The target was the lichenan-specific phosphotransferase enzyme IIB component from Bacillota.

Target sequence: MKNIMLMCNAGMSTSVLVRKMERVVEERNLELTIWAISETDFEKNWRKADAILLGPQVNYMKDKVIETVGDNVSVAVIDIVDYGRMNGEKVLDLAISLL

Starting nanobody, numbered sequentially along the chain: QVQLVESGGGLVQAGGSLRLSCAASGRTFRVIWMGWFRQAPGKEREIVGAIFDDNGGAYYADSVRGRVTISRDYAQNTVYLQMNSLKPEDTAVYYCAAAFMVGLGGTGDFGPTFYWGQGTQVTVSS

A model of the two together, with the target as the first chain:
């Protein structure tokens, strides 16, 4: 069971995106879990992740996140168009590419 | 339906400034983000920057960081791009873009709606 960690600011948009990603996980019968966390909870939780996605609204944290996790976990920023369209499939495909 | 209408483009000398406006008209919804993309001749459309509704923060592409500011009039769903210290490589068609959340209380069932403007030309002469 792989854990995809999505770091963005809490909000309705993030919840919608996570639900759309979870639908794709179910449809493809994948062994994945998706967690959304805030940046304030990142430091104590990142070790639980097999891959980290950053929402575009926290893109400014990308370098700090990469410095923190090093080679232990792969990190990518969600494309702003994919985020705006709530494209759960493309965002999930990005996450899978990091595993 | 939403229409995005850009204005403020034109010809400007290198080192100059320009302010673009984009008004969202028609039936609008909760904003996910509003922002600006640009497309130079022979290049793919690229993000310039965007402002997000949930934290009010802005994203800026590295190529324009420090030279542009995005702001928003929430009452009129209008986004502005203030561009300073313009360079010839900033020459492009600038497109307003907006992503809106459509649905009851922002559930996932109705999904988002995404719109592009028609574009406004910015030309920076050397």
């Amino acid at each position: 069971m792989k854990n995809i960690m999505l770091m963005c600011n809490a909000g309705m948009s993030t919840s919608v995106l996570v639900r759309k990603m979870e639908r794709v996980v179910e449809e493809r019968n994948l062994e994945l879990t998706i967690w959304a966390i805030s940046e304030t909870d990142f430091e104590k939780n990142w070790r639980k992740a097999d891959a980290i996605l950053l929402g575009p609204q926290v893109n400014y944290m990308k370098d700090k996140v990469i410095e923190t996790v090093g080679d232990n976990v792969s990190v990518a920023v969600i494309d702003i168009v994919d985020y705006g369209r709530m494209n759960g499939e493309k965002v999930l495909d990005l996450a899978i590419s990091l595993l | 339906q939403v229409q995005l209408v850009e204005s403020g483009g034109g010809l400007v000398q290198a080192g100059g400034s320009l302010r673009l406006s984009c008004a969202a008209s028609g039936r609008t919804f909760r904003v996910i983000w509003m922002g600006w993309f640009r497309q130079a001749p022979g290049k793919e459309r690229e993000i310039v920057g965007a402002i997000f509704d949930d934290n009010g923060g802005a994203y800026y592409a590295d190529s324009v960081r420090g030279r542009v500011t995005i702001s928003r009039d929430y009452a009129q769903n209008t986004v502005y791009l203030q561009m300073n210290s313009l360079k010839p490589e900033d020459t492009a068609v600038y497109y307003c873009a907006a992503a809106f959340m459509v649905g009851l209380g922002g559930t996932g069932d109705f999904g988002p709606t995404f719109y592009w403007g028609q574009g406004t030309q910015v030309t920076v002469s050397s």

All structures and binding outcomes described here were predicted by computation, and none was measured experimentally.

The first step made W33E, F52A, D54Y and P112L in the binder, and the variant scored far below the starting sequence. No reliable complex could be modelled. Originally, W33 had hydrogen-bonded to the backbone of target I80, F52 had lain against target P56, Q57 and I80, and P112 against target R85 and M86, while D54 only grazed the surface. Removing both aromatic rings probably hurt, though no single substitution could be blamed.

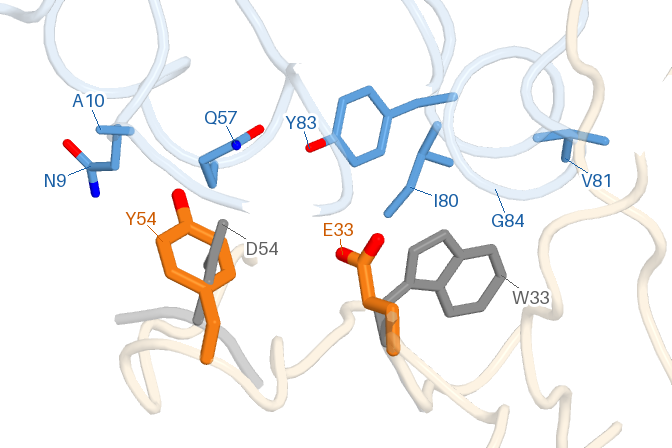
Binder W33E and D54Y are overlaid on the earlier pose near target N9, Q57, I80 and G84, with old side chains gray, new ones orange and target residues blue. Dashes in these pictures mark polar contacts in a single prediction; the description keeps to bonds found in a majority of the models.

A50K, N55D, G108F and G111V, again made on the starting sequence, also scored far below it. Binder A50 had just brushed target I80, N55 had lightly touched target N9 and Q57, and neither glycine had held a stable contact. A lysine crowded against hydrophobic I80 was one plausible problem, but the variant gave no dependable pose to inspect.

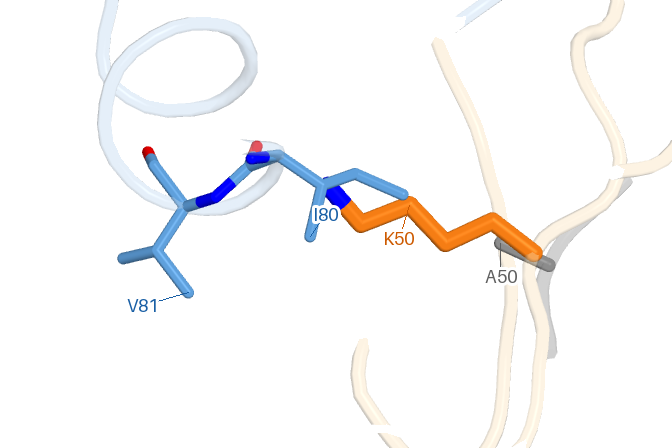
Binder A50K is superimposed on the earlier pose beside target I80 and V81.

On its own, F52Q scored far below the parent sequence. The binder's phenylalanine had covered target P56, Q57 and I80, and with glutamine the nanobody could not be placed with confidence. This suggested that the patch needed a broad nonpolar face, which a flexible amide could not supply.

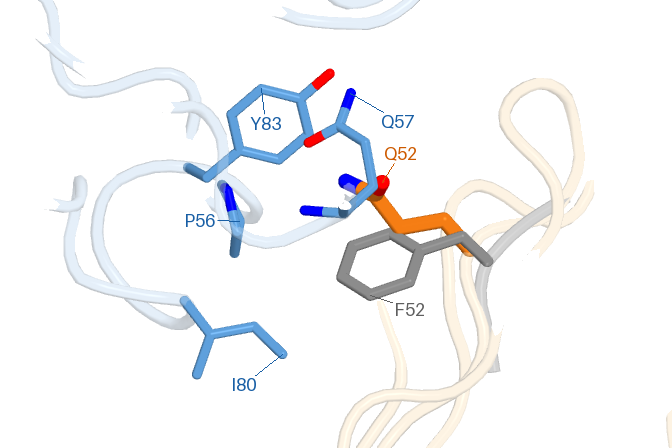
Binder F52Q is laid onto the earlier pose among target P56, Q57, I80 and Y83.

The next step paired Y59N with T107I and scored below the parent sequence. Binder Y59 had rested against target N59, whereas the new asparagine hydrogen-bonded to the backbone of target P56. Binder position 107 made no lasting contact in either form, and binder M101 lost its contact with target M86. The new hydrogen bond apparently did not repay the lost packing.

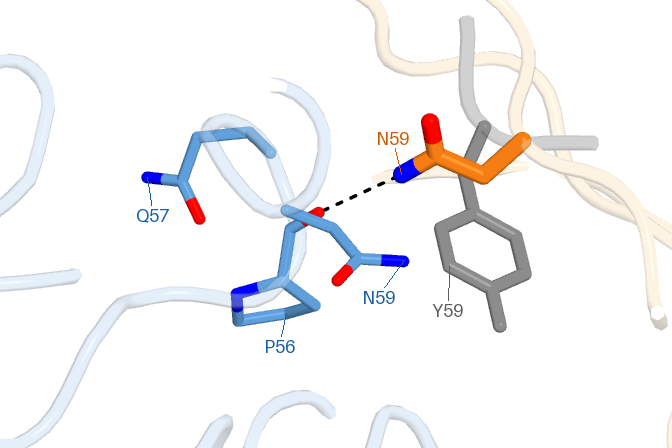
Binder Y59N is shown with target P56, Q57 and N59.

W33Q alone scored far below the parent sequence. Tryptophan had packed against target I80 and G84 as well as bonding to the I80 backbone, and without it no convincing pose emerged. Since glutamine can also donate a hydrogen bond, the missing aromatic surface was the likelier cause.

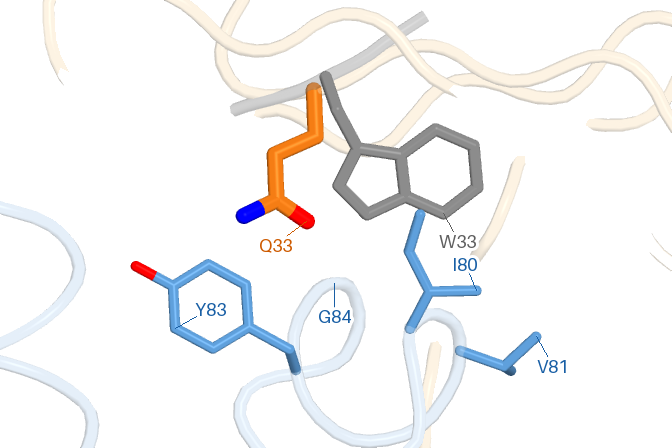
Binder W33Q is overlaid on the earlier pose near target I80, V81, Y83 and G84.

With M101L, in CDR3, the design scored above the parent sequence and took its place. Methionine had touched target V16 and M86, while leucine sat against target M12 and V16. The branched, less flexible side chain may have fitted this hydrophobic helical surface more snugly.

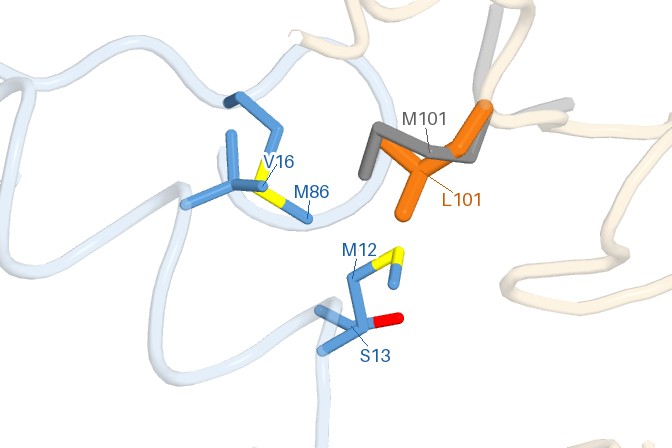
Binder M101L is shown with target M12, S13, V16 and M86.

At the same position, L101F scored about level with the new parent sequence, so leucine stayed. The ring kept target M12 and V16 and also reached S13 and M86. Binder F29 gained contact with target M12 and binder P112 with target K20, but binder F110 came away from M12. The site seemed to accept a larger hydrophobic group by rearranging, with no net predicted benefit.

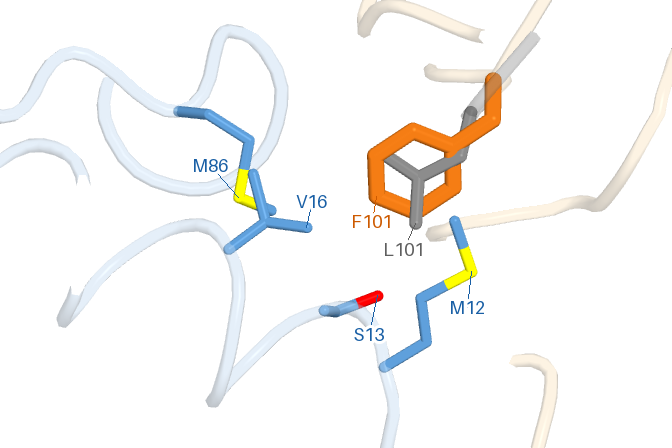
Binder L101F is drawn beside target M12, S13, V16 and M86.

R30Y and G57R together scored above the parent sequence, and both were carried forward. Tyrosine lay against target M12 as the old arginine had, perhaps offering a better partner for that nonpolar side chain. Where binder G57 had made no persistent contact, R57 both packed against and hydrogen-bonded to target Y60. Binder I32 also gained contact with target S13, binder D54 with target N9, and binder N55 bonded to the backbone of target Q57. Either substitution, or both, could have produced the gain.

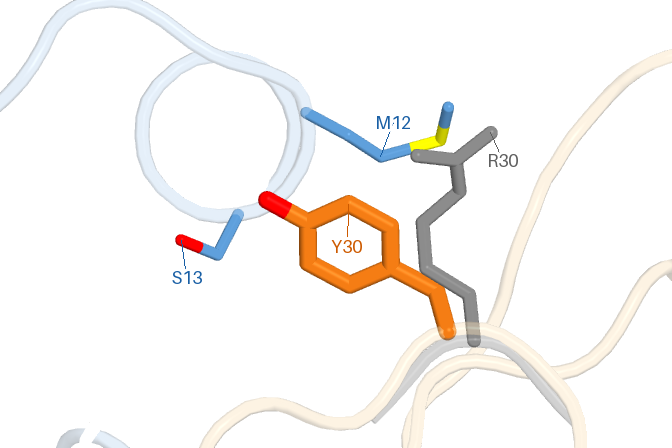
Binder R30Y is shown next to target M12 and S13.

A step combining W33Q, D54Y, L101A and P112I scored far below the parent sequence. No trustworthy pose remained. In the parent, D54 had hydrogen-bonded to target Q57, L101 had covered target M12, S13 and V16, and P112 had met target R85 and M86. W33Q, which removed the ring from target I80, had already been very damaging alone, so little could be learned about the other three.

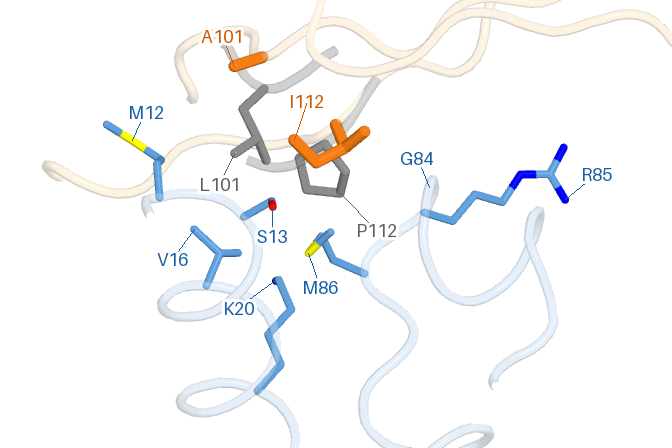
Binder P112I and L101A are laid onto the earlier pose near target M12, V16, R85 and M86.

R57H with F110A scored below the parent sequence. Histidine only skimmed target Y60, which arginine had engaged directly, and alanine gave up the phenylalanine's packing against target M12. Binder D54 and N55 also lost their hydrogen bonds to target Q57. A new contact from binder L104 to target M12 and a salt bridge from binder D109 to target R23 were evidently not enough to compensate.

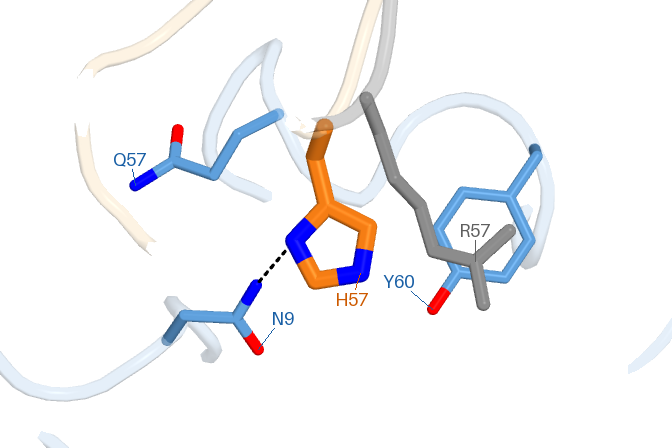
Binder R57H is shown with target N9, Q57 and Y60.

When F52E and R57K were introduced, the design scored far below the parent sequence. Its placement on the target became uncertain. F52 had been nestled among target P56, Q57, I80 and Y83, and a carboxylate probably suited that largely nonpolar site poorly, much as glutamine had. Any effect of lysine on the contact with target Y60 could not be separated out.

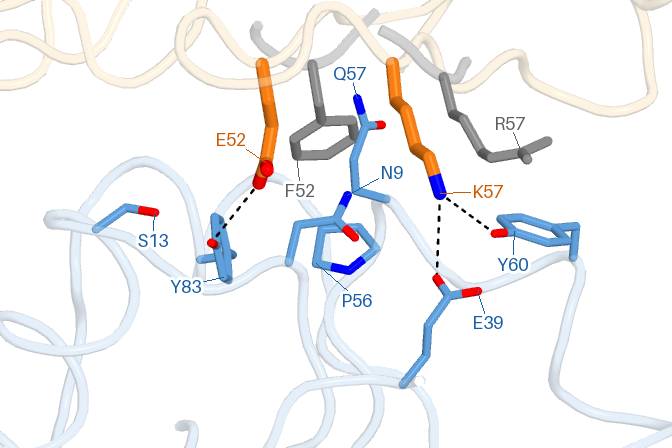
Binder F52E and R57K are drawn with target P56, Q57, Y60 and Y83.

The pair A99D and D109T likewise scored far below the parent sequence, and no well-defined complex was predicted. Binder A99 had sat against target G84, whereas D109 had no regular partner. Suspicion therefore fell on the new aspartate, which would have put extra bulk and a charge close to the target backbone.

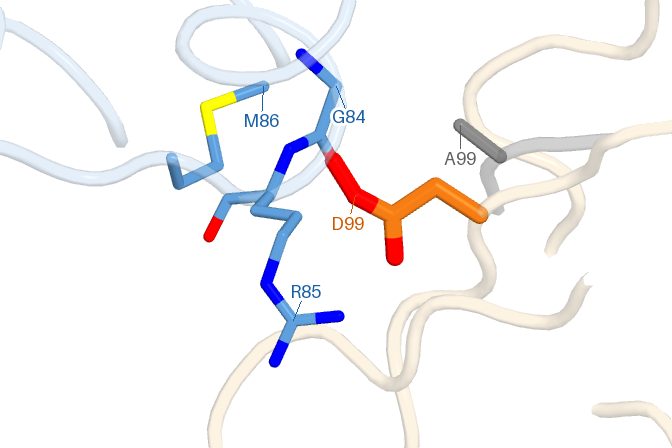
Binder A99D is shown near target G84, R85 and M86.

Two proline substitutions, Y30P and A99P, scored below the parent sequence. P99 preserved the contact with target G84, which binder F114 now also reached. P30, however, no longer held target M12, and binder D54 slipped off target N9. The lost tyrosine packing was a reasonable explanation, although either proline might also have strained its loop.

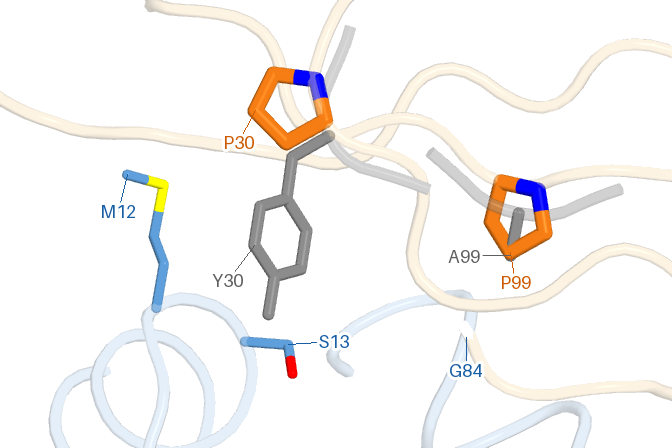
Binder A99P and Y30P appear with target M12, S13 and G84.

I32Q and R57Y scored about the same as the parent sequence and were not kept. Isoleucine had packed against target S13, Y83, G84 and M86, while glutamine instead hydrogen-bonded to the G84 backbone. Tyrosine lay against target Q57 and Y60 without arginine's hydrogen bond, and binder W33, F52 and N55 each shed some packing. Gains and losses may have cancelled, or both positions may have been fairly tolerant.

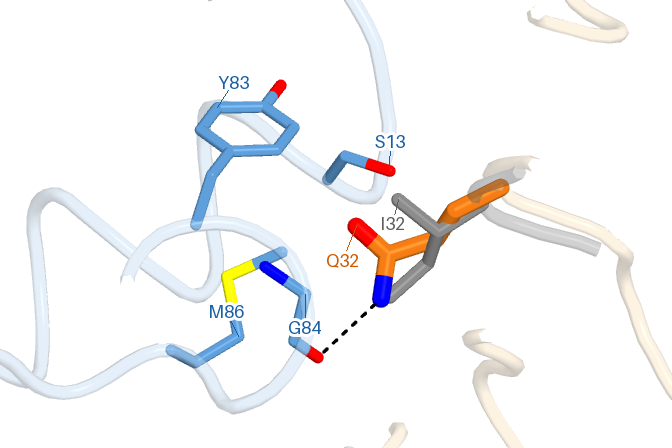
Binder I32Q is shown among target S13, Y83, G84 and M86.

Y30N in CDR1 with L101T in CDR3 scored far below the parent sequence, and the nanobody could not be reliably positioned. Both of the replaced side chains had leaned on target M12, with leucine also covering target S13 and V16. Making both smaller and more polar probably left that hydrophobic patch poorly covered.

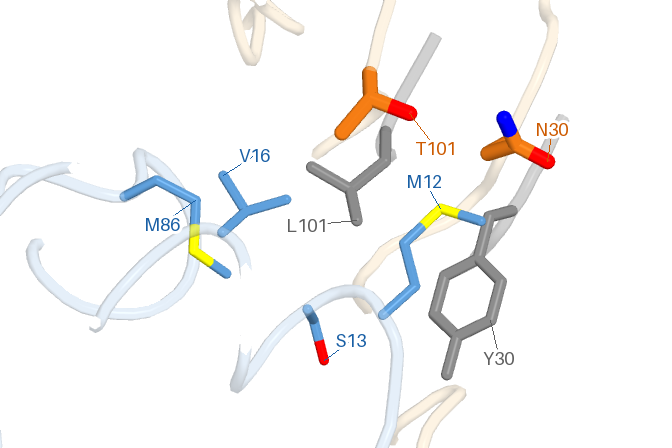
Binder L101T and Y30N are shown with target M12, S13, V16 and M86.

The variant carrying D54S and P112K scored roughly even with the parent sequence, which stayed in place. Serine still touched target N9 but lacked aspartate's hydrogen bond to target Q57. Lysine abandoned proline's packing against target R85 and M86, and binder I32, F52 and N55 lost some contact too. Binder T113, meanwhile, formed hydrogen bonds to the backbone of target G84 and R85, possibly offsetting those losses.

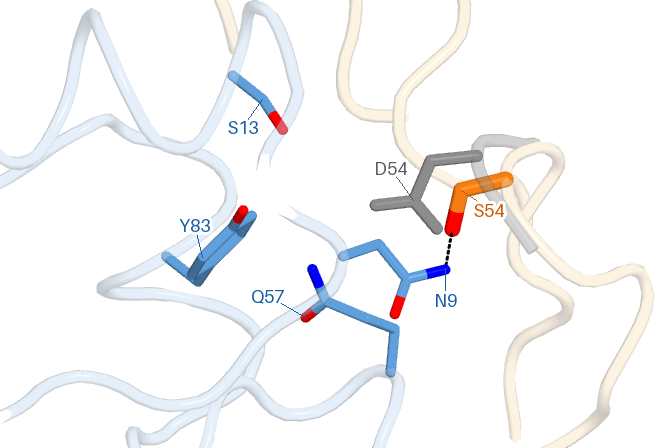
Binder D54S is drawn with target N9, S13, Q57 and Y83.

A step with V31T, W33F, D54E and D109E scored above the parent sequence, and all four were kept. F33 stayed against target I80, giving up tryptophan's backbone hydrogen bond and its contact with target G84. E54, a methylene longer than aspartate, left target N9 and Q57 to hydrogen-bond with both the backbone and side chain of target S13. Binder positions 31 and 109 had no stable target contact before or after. Elsewhere, binder F114 replaced I32 against target G84, and binder R57 lost its hydrogen bond to target Y60 while keeping its packing. Glutamate's longer reach at position 54 was an attractive explanation for the gain, but no variant isolated it.

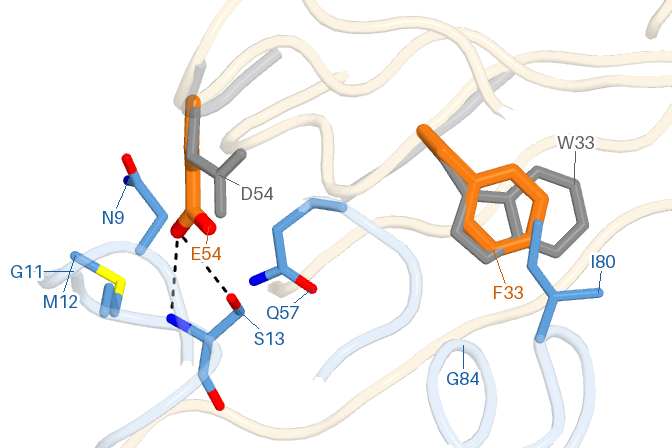
Binder D54E and W33F are shown with target N9, S13, Q57, I80 and G84.

This design was the best overall and scored far above the start: QVQLVESGGGLVQAGGSLRLSCAASGRTFYTIFMGWFRQAPGKEREIVGAIFDENGRAYYADSVRGRVTISRDYAQNTVYLQMNSLKPEDTAVYYCAAAFLVGLGGTGEFGPTFYWGQGTQVTVSS

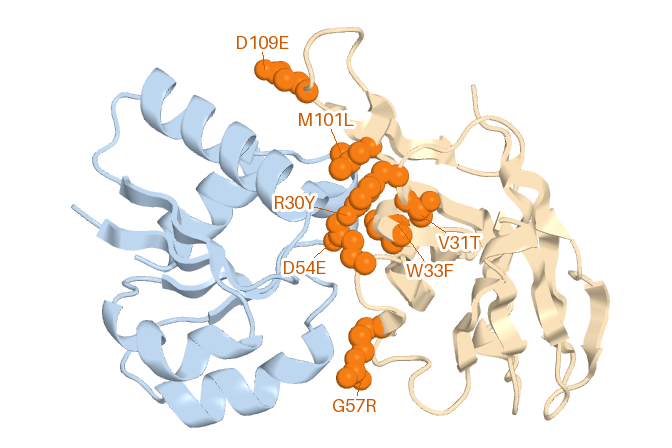
The whole final complex has the target in pale blue, the binder in pale orange and side chains changed from the start as orange spheres.

The predictions favored aromatic rings at binder positions 33 and 52 around target I80, and leucine or phenylalanine at binder 101 over target M12 and V16, with binder Y30 and F110 also covering M12. The best design had a large side chain at binder 57 against target Y60, a small nonpolar one at binder 99 against target G84, and glutamate at binder 54 reaching target S13. The clearest things to avoid were polar replacements for the rings at 33 and 52. Less certainly, since they came only in combinations, the predictions also disfavored a charge at 99 and small or polar side chains facing target M12.